The target is a winged helix-turn-helix domain-containing protein from Bacteroidales.

Target sequence: MNTQDAILQGLLNNTTVGQTGITKHMLLLWAQALEPSIKDGLEVGLAISQLVYDGYLVKLNPNQKPIYFERVQ

Starting antibody Fv, with its heavy (H:) and light (L:) chains each numbered sequentially: VH: EVQLVQSGAEVKKPGASVKVSCKASGYTFDTYNIHWVRQAPGQGLEWIGGIIPVVDEPFYRRKFQGRVTMTADTSTSTVYMELSSLRSEDTAVYYCARSLFKRPDGTYWGQGTLVTVSS VL: DVQVTQSPSSLSASVGDRVTITCRSSESIQNRRRYNTFSWYLHKPGKAPQLLIYEISNRRSGVPDRFSGSGSGTDFTLTISSLQPEDFATYYCQQDKDGYLTFGQGTKVEIK

Computed backbone of the complex, before any changes:
Amino acid sequence: MNTQDAILQGLLNNTTVGQTGITKHMLLLWAQALEPSIKDGLEVGLAISQLVYDGYLVKLNPNQKPIYFERVQ
Amino acid sequence: EVQLVQSGAEVKKPGASVKVSCKASGYTFDTYNIHWVRQAPGQGLEWIGGIIPVVDEPFYRRKFQGRVTMTADTSTSTVYMELSSLRSEDTAVYYCARSLFKRPDGTYWGQGTLVTVSS
Amino acid sequence: DVQVTQSPSSLSASVGDRVTITCRSSESIQNRRRYNTFSWYLHKPGKAPQLLIYEISNRRSGVPDRFSGSGSGTDFTLTISSLQPEDFATYYCQQDKDGYLTFGQGTKVEIK
Repeated sequence: MNTQDAILQGLLNNTTVGQTGITKHMLLLWAQALEPSIKDGLEVGLAISQLVYDGYLVKLNPNQKPIYFERVQ
Repeated sequence: EVQLVQSGAEVKKPGASVKVSCKASGYTFDTYNIHWVRQAPGQGLEWIGGIIPVVDEPFYRRKFQGRVTMTADTSTSTVYMELSSLRSEDTAVYYCARSLFKRPDGTYWGQGTLVTVSS
Repeated sequence: DVQVTQSPSSLSASVGDRVTITCRSSESIQNRRRYNTFSWYLHKPGKAPQLLIYEISNRRSGVPDRFSGSGSGTDFTLTISSLQPEDFATYYCQQDKDGYLTFGQGTKVEIK
């Protein structure tokens, strides 16, 4: 299972539409449950950016730290 | 219309730093990544690095690791590239370019910024 | 780091000629777990680079049919089937390996 598919499926398995408070770390852990070989790094960041592009996630507050997402579909 | 507008030309001495800005408009800033590419006189295009604004994560070509810093300001839709310890071989036109992972057909480029490093 | 070797470095051709430019990568683009692909750019002095071909063979919208890309593994080709006066420029191939970009050194195409 590639990193992008694991990140998406982990999101879908562990959240509902409208859920907030989602972090990069949560997305990583959910993906690692599906594909244990996934490591934090550029590939995970790219996968999250793809989820935002595809309309699954929206960043809740620009320039806020830590970064939180909402699942929108 | 998608636009990337870069800051103006810079003249620097060796050992100084330069910070080039790239202001994006015409799209949702967090949905795309920004790359920086340069071209020295008489040379080809050279990739420096990029940034993923939505997770605030830069990534750099190894050659530039330790000398380059890329940042994004989502509230102003602007990315910055700072290159330190400048040398004469850093004289180049610096471009920012928007791209999406796995969808390179969405790529757009800024107009370029000339950085001249001379003693 | 990936290295990409582009040839020729320059060429002169007449309007109507078929032009072929090649790139060779130090690493194959075949990887089921990683995004790895090849693109071609056109660059004219004083202008930003322009994407011509992405994902090996796909023309970007608005790019004329005379441009085509092909290749697999480590070897990639851009062909201009009938060179036009507006095609004199420097052409670059570019490998994208999981967001890390590598350009060939460029091919300057000059019209006789």

Every structure here, and every verdict on whether a change strengthens, weakens or preserves binding, is computed rather than measured.

## Candidate 1: H:L100H

H:L100, in CDR-H3, rests against target Y53. Does H:L100H help or hurt?

It helps predicted binding greatly, and this candidate becomes the template, the best design so far and the one to which further changes are made. The histidine hydrogen-bonds to the backbone of target L46 and lies against target Q50, while CDR-H1 and CDR-H2 exchange a few contacts. Its ring probably suits this spot because it can both pack and hydrogen-bond, whereas leucine's side chain can only pack.

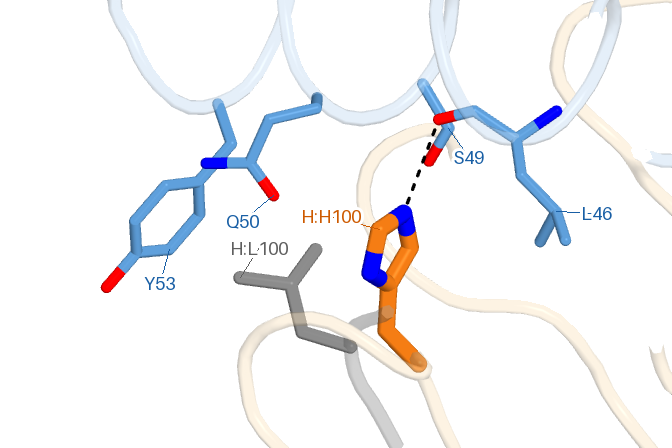
H:L100H, with the old side chain in gray, the new one in orange, and target L46, S49, Q50 and Y53 in blue. Throughout, dashed lines are the polar contacts of just the one model drawn; a bond that most other predictions lack is treated as absent in the text.

## Candidate 2: H:N33E, H:F101G, L:F38L

H:N33 grazes target L46, H:F101 packs against that same leucine, and L:F38 has no lasting target contact. Can you tell me whether H:N33E, H:F101G and L:F38L together lose or gain affinity?

They gain predicted affinity, and all three enter the template. H:E33 now leans on target L46, while H:G101 and L:L38 make no stable contact. Glutamate's longer stem may replace some of the phenylalanine's packing, but no single change can be given the credit.

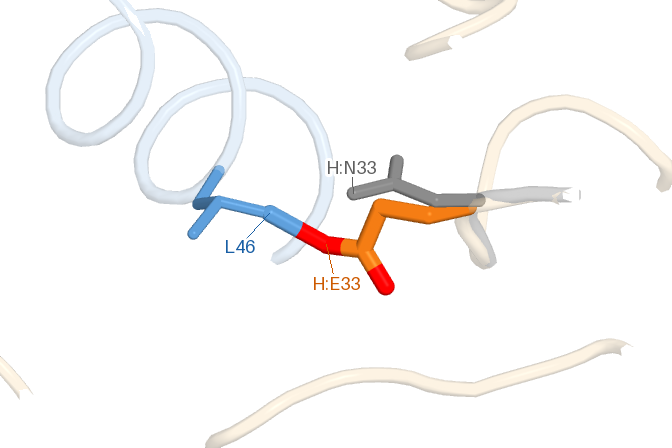
H:N33E beside target L46.

## Candidate 3: H:D30Y, H:E57H, L:R33W

H:D30 has a salt bridge with target K59 and a backbone hydrogen bond to target S49. H:E57 pairs with target K24, close to the like-charged target D40, and L:R33 brushes target E35 and E43. With H:D30Y, H:E57H and L:R33W, does affinity rise or fall?

It is predicted to fall sharply, so the template stays. The pose shifts, with H:Y30 meeting target V52 and K59, H:H57 meeting target G41 and L42, and L:W33 covering target Q4, E43 and L46. The new packing apparently cannot make up for two lost salt bridges and a displaced binder.

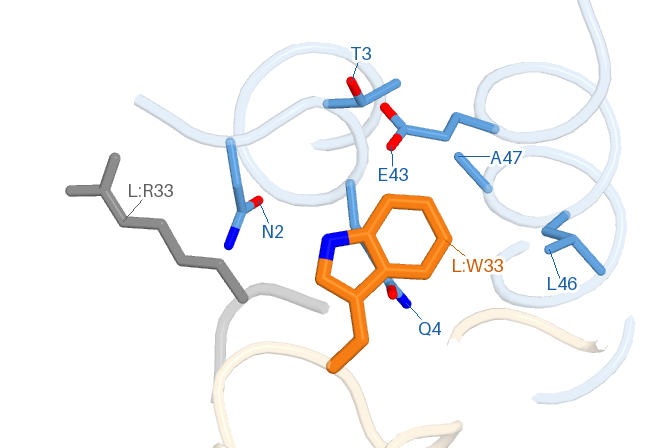
L:R33W near target Q4, E43 and L46, with the old binder laid onto the new pose.

## Candidate 4: H:H100L

H:H100 sits against target L46 and Q50 and hydrogen-bonds to the former's backbone. How would you rate H:H100L: helpful, harmful or neutral?

Very harmful, by prediction, and the histidine stays. The candidate finds no reliable placement on the target, which supports the idea that the polar ring helps anchor CDR-H3.

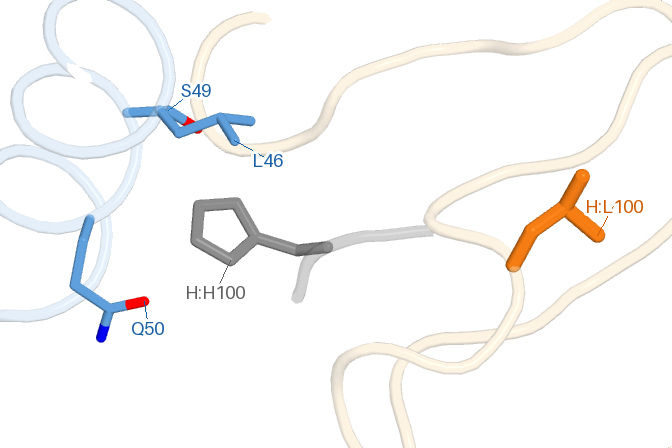
H:H100L laid onto the earlier pose, with target L46, S49 and Q50.

## Candidate 5: H:V54Y

H:V54, in CDR-H2, nestles among target I48, S49 and F69. Is binding gained or reduced with H:V54Y?

Predicted binding is much reduced, and the change is dropped. No trustworthy pose emerges, so there are no new contacts to inspect. Tyrosine is probably too bulky for a largely hydrophobic site that accommodates valine.

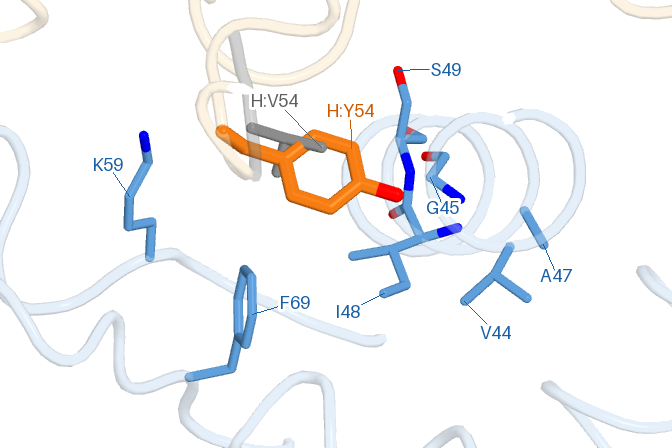
H:V54Y laid onto the earlier pose, among target I48, S49, K59 and F69.

## Candidate 6: H:G106D

H:G106, in CDR-H3, has no persistent contact with the target. How does H:G106D compare with the template?

It is predicted to underperform badly, and glycine is kept. The aspartate makes no steady contact either, yet H:V55 and H:E57 stop packing against target K24, and H:V54 trades target I48 for V52. The effect looks indirect, perhaps because the loop needs glycine's flexibility or tolerates an acid poorly here.

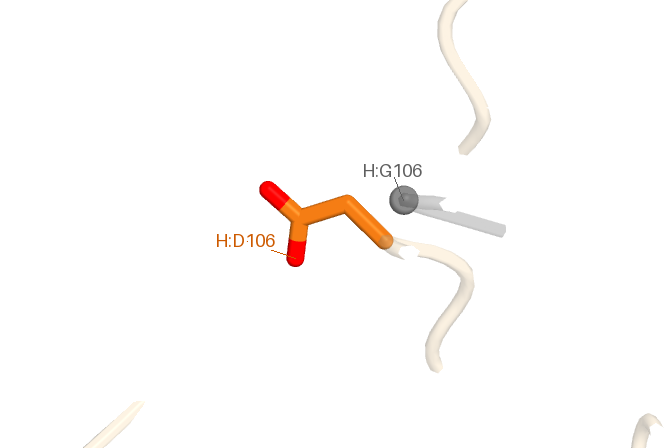
H:G106D, with no target residue close enough to draw.

## Candidate 7: H:V55I, L:R32L, L:R33Y

H:V55 lies against target K24 and I48, L:R32 has no stable contact, and L:R33 skims target E35 and E43. Do H:V55I, L:R32L and L:R33Y help or hurt?

They hurt predicted binding severely, leaving no dependable pose, and none is kept. Isoleucine may crowd its site, or removing two arginines may weaken attraction to the target's acidic residues. This candidate cannot separate those explanations.

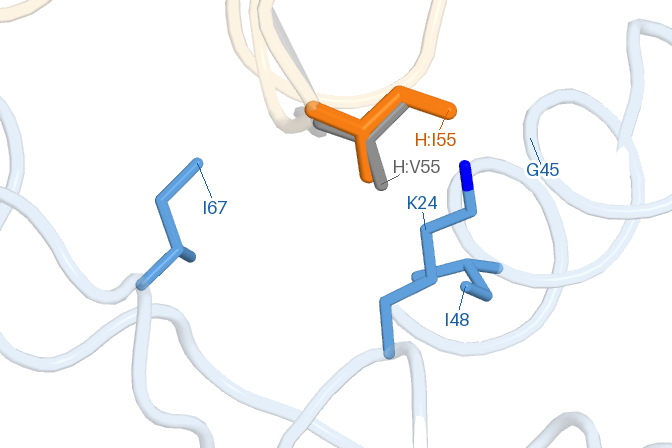
H:V55I laid onto the earlier pose, with target K24, G45, I48 and I67.

## Candidate 8: H:D30T, H:Y32F, H:V54Y

H:D30 bonds with target S49 and K59, H:Y32 lightly touches target S49 and Y53, and H:V54 fits against target I48, S49 and F69. Would you expect H:D30T, H:Y32F and H:V54Y to lose or gain affinity?

They lose a great deal of predicted affinity, and the template stands. No convincing complex forms. H:V54Y did the same alone, so it could account for the result, and we learn little about its two companions.

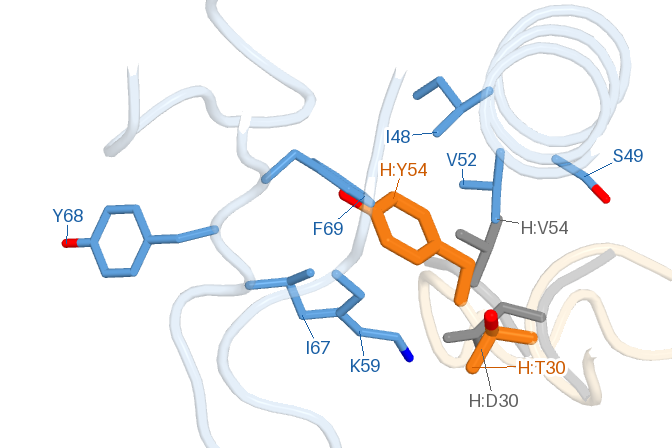
H:V54Y and H:D30T laid onto the earlier pose, near target I48, S49, V52, K59 and F69.

## Candidate 9: H:K102R

H:K102, in CDR-H3, rests on target Q4. Does the H:K102R variant gain or lose affinity for the target?

It gains computed affinity and becomes the template. The arginine makes only glancing contact with target Q4, E43 and Q50. Its broader charged group may suit this polar patch, but the contacts do not really explain the gain.

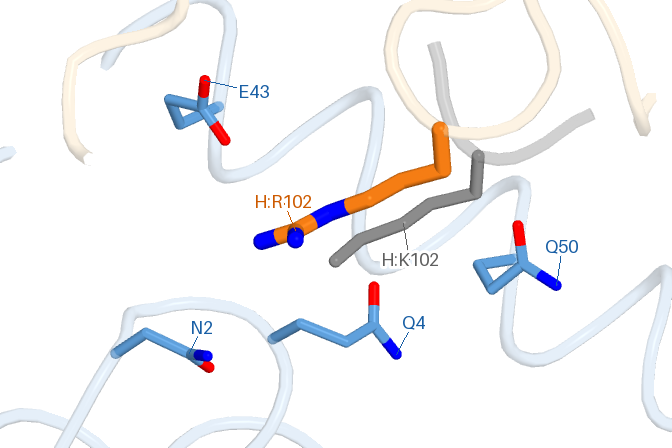
H:K102R with target N2, Q4, E43 and Q50.

## Candidate 10: H:R103Q

H:R103 hydrogen-bonds to target Q50 and lies against target Y53. Is H:R103Q helpful, harmful or neutral?

It is predicted to be very harmful, and arginine stays. Glutamine only grazes target Y53 and makes no bond to target Q50, while H:H100 loses its bond to the target backbone. Arginine's reach probably lets it engage both residues and steady the loop.

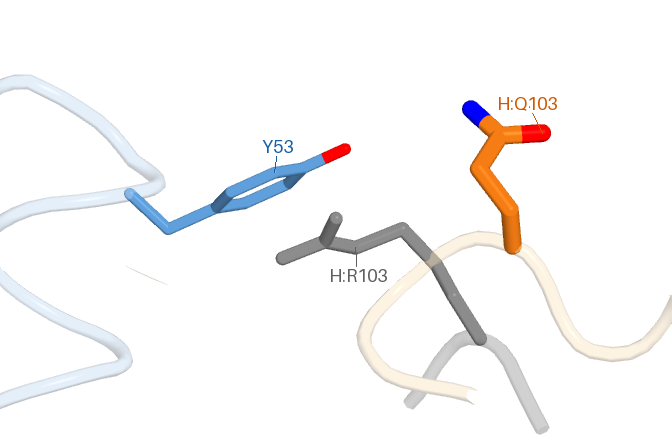
H:R103Q near target Y53, with the old binder laid onto the new pose.

## Candidate 11: H:I52L, H:D56M, H:G101F

H:I52 contacts target L42 and G45, H:D56 forms a salt bridge with target K65, and H:G101 has no regular partner. Is binding gained or reduced with H:I52L, H:D56M and H:G101F?

Modelled binding is greatly reduced, so none carries forward. There is plenty of packing: H:L52 against target G45, L46 and S49, H:M56 against target K65 and I67, and H:F101 against target L46 and Q50. However, the salt bridge is gone, as is the hydrogen bond from H:D73 to target N63. Those polar losses may outweigh the added hydrophobic contact, though the blame cannot be assigned to one change.

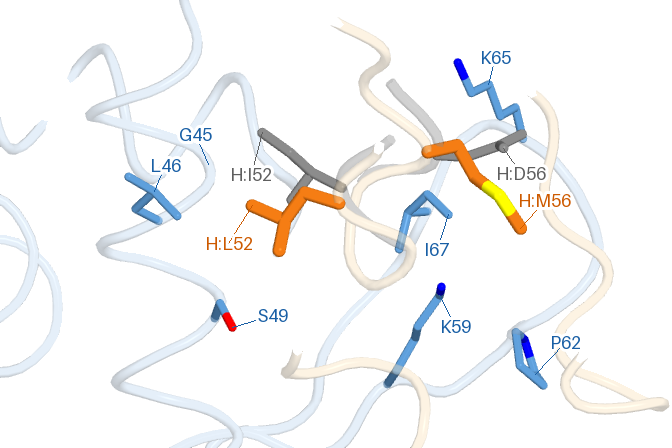
H:I52L and H:D56M with target G45, L46, S49, K65 and I67.

## Candidate 12: L:Y35F

L:Y35, in CDR-L1, just reaches target E43. How does L:Y35F fare against the template?

It roughly matches it in predicted binding, and the template keeps its tyrosine. Phenylalanine has no lasting target contact, which suggests that the hydroxyl contributes little.

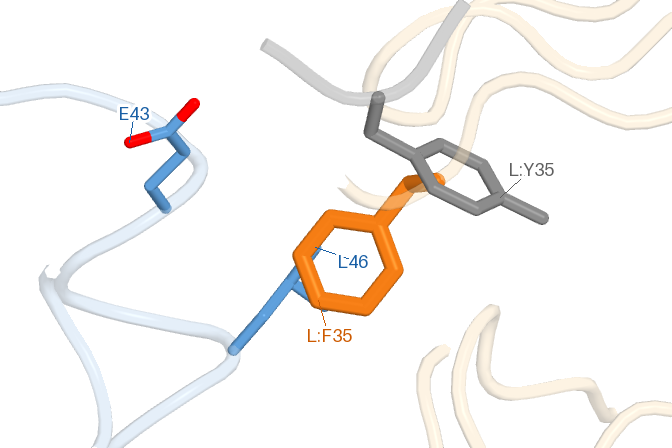
L:Y35F with target E43 and L46.

## Candidate 13: H:R103L

H:R103 holds target Q50 by a hydrogen bond and target Y53 by packing. Does H:R103L help or hurt?

It hurts predicted binding badly and is discarded. Leucine scarcely meets target Y53, H:H100 again loses its hydrogen bond, and packing on target K24 loosens. With both a neutral polar and a hydrophobic replacement losing, arginine's length and charged tip seem to matter.

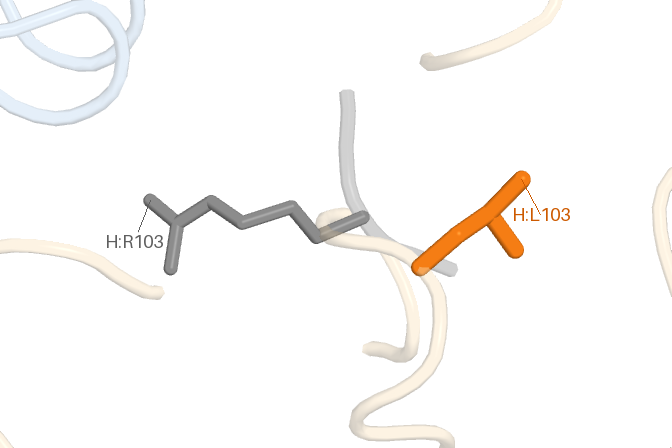
H:R103L, with the old binder laid onto the new pose and no target residue near enough to draw.

## Candidate 14: L:G99A

L:G99, in CDR-L3, brushes target L42. Can you say whether L:G99A loses or gains affinity?

Neither: predicted affinity is about the same, and the template is unchanged. Alanine lightly touches target L42 and L46, so there seems to be room for a methyl group. H:H100 loses its hydrogen bond and its packing against target Q50 at no evident cost, a warning against explaining any outcome by one contact.

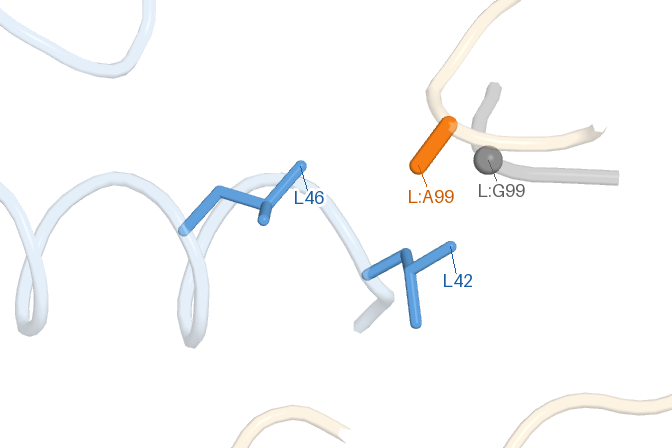
L:G99A with target L42 and L46.

## Candidate 15: H:E33N, H:P53I, H:G106E

In the current template, H:E33 only skims target L46, H:P53 has a backbone hydrogen bond to target K59, and H:G106 has no steady partner. Do H:E33N, H:P53I and H:G106E raise or lower affinity?

They lower predicted affinity steeply, and all are dropped. H:N33 grazes target L46 and S49, and H:E106 gains a hydrogen bond to target Y53. Target K59, however, loses both its bond to H:53 and its salt bridge with H:D30. That is one plausible cause, and another is the acid replacing H:G106, given the result with aspartate.

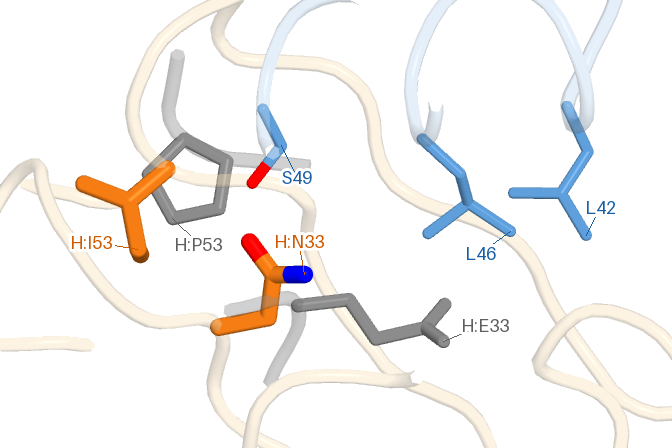
H:E33N and H:P53I with target L42, L46 and S49.

## Candidate 16: H:H100L

H:H100 still bonds to the backbone of target L46 and packs against target L46 and Q50. With H:R102 now in the template, how would you rate H:H100L?

Very harmful again, by prediction, so histidine remains. Leucine makes no sustained contact. H:R102 moves against target L46 but apparently cannot stand in for the histidine.

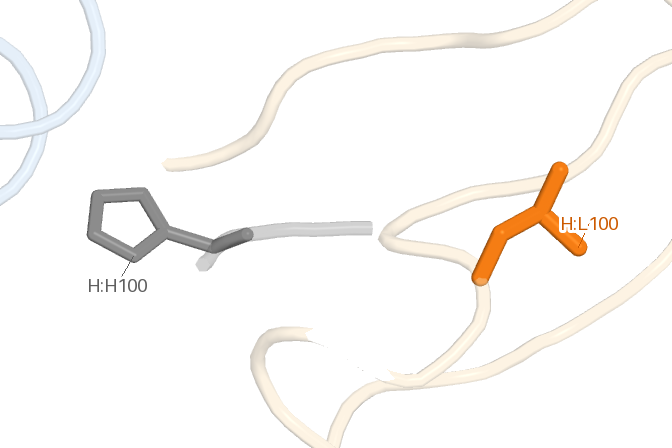
H:H100L, with the old binder laid onto the new pose and no target residue within drawing range.

## Candidate 17: H:G101L, H:R103K, L:Y35D

H:G101 has no stable contact, H:R103 engages target Q50 and Y53, and L:Y35 brushes target E43. Is binding gained or reduced with H:G101L, H:R103K and L:Y35D?

Computed binding is far lower, and the template stays. H:L101 only grazes target L46. H:K103 keeps the packing on target Y53 but loses the bond to target Q50, and H:H100 loses its hydrogen bond too. L:D35 puts a negative charge beside target E43. Both the missing bonds and the repulsion could contribute.

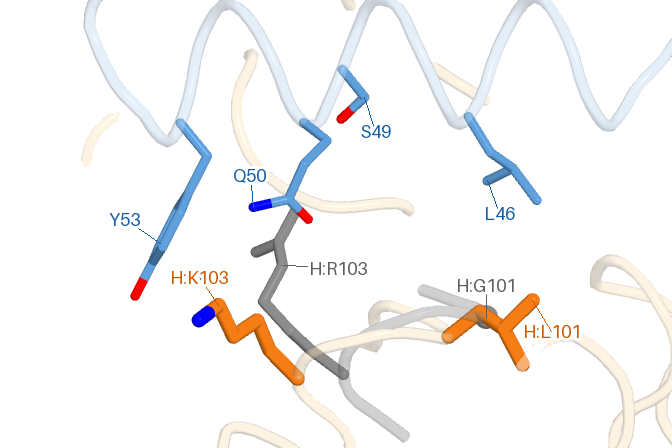
H:R103K and H:G101L with target L46, S49, Q50 and Y53.

## Candidate 18: L:R33H

L:R33 now makes faint contact with target N2 and E43. How does L:R33H compare with the template?

It is predicted to underperform by a wide margin and is not kept. Histidine still brushes target E43, but H:H100 loses its hydrogen bond and its packing against target Q50. L:G99A tolerated those same losses, so the contacts do not explain the drop. Arginine may supply longer-range attraction to target E43 that a mostly neutral histidine lacks.

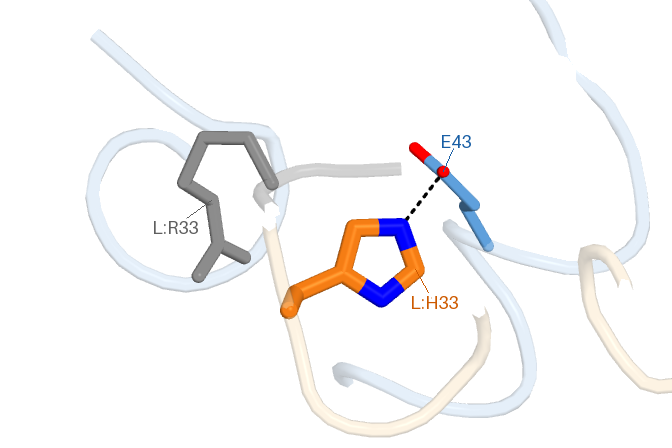
L:R33H near target E43, with the old binder laid onto the new pose.

## What this target wants

The best design is candidate 9, which carries H:N33E, H:L100H, H:F101G, H:K102R and L:F38L. It is predicted to bind far better than the start, with a confidently modelled interface.

Final sequence: VH: EVQLVQSGAEVKKPGASVKVSCKASGYTFDTYEIHWVRQAPGQGLEWIGGIIPVVDEPFYRRKFQGRVTMTADTSTSTVYMELSSLRSEDTAVYYCARSHGRRPDGTYWGQGTLVTVSS VL: DVQVTQSPSSLSASVGDRVTITCRSSESIQNRRRYNTLSWYLHKPGKAPQLLIYEISNRRSGVPDRFSGSGSGTDFTLTISSLQPEDFATYYCQQDKDGYLTFGQGTKVEIK

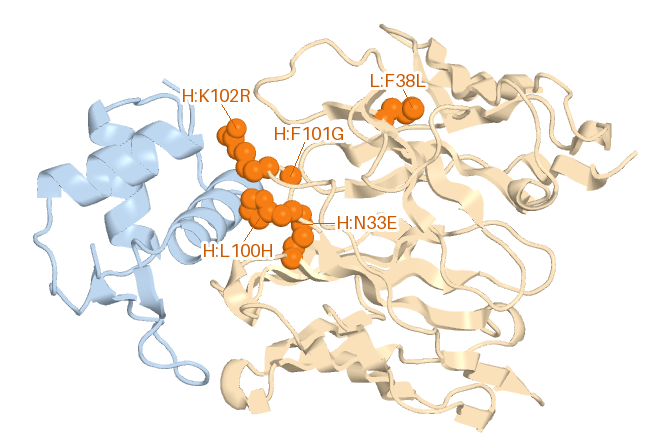
The whole final complex, with the target in pale blue, the binder in pale orange and the side chains that differ from the start as orange spheres.

The predictions favor an interface carried by the heavy chain. Against the target helix bearing L46, Q50 and Y53, they favor side chains that both pack and hydrogen-bond, namely H:H100 and H:R103, each supported by single changes. Arginine also does better than lysine at H:102.

Across target L42, G45, I48 and F69, the modelled packing comes from the hydrophobic H:I52, H:V54, H:V55 and H:F59, with compact valine much preferred to tyrosine at H:54. Around that patch, H:D30, H:D56 and H:E57 pair with target K59, K65 and K24 respectively. Every candidate that replaces any of these acids fares much worse, though always with other changes present. The backbone of H:P53 also bonds to target K59, and framework residues H:D73, H:T74 and H:S75, never varied, bond to target N63.

The predictions argue against adding bulk at H:54, replacing H:H100 or H:R103 and, less certainly, trading salt bridges for more packing. They also favor keeping H:G106 and L:R33, which hardly touch the target and yet are costly to change in the ways tried here.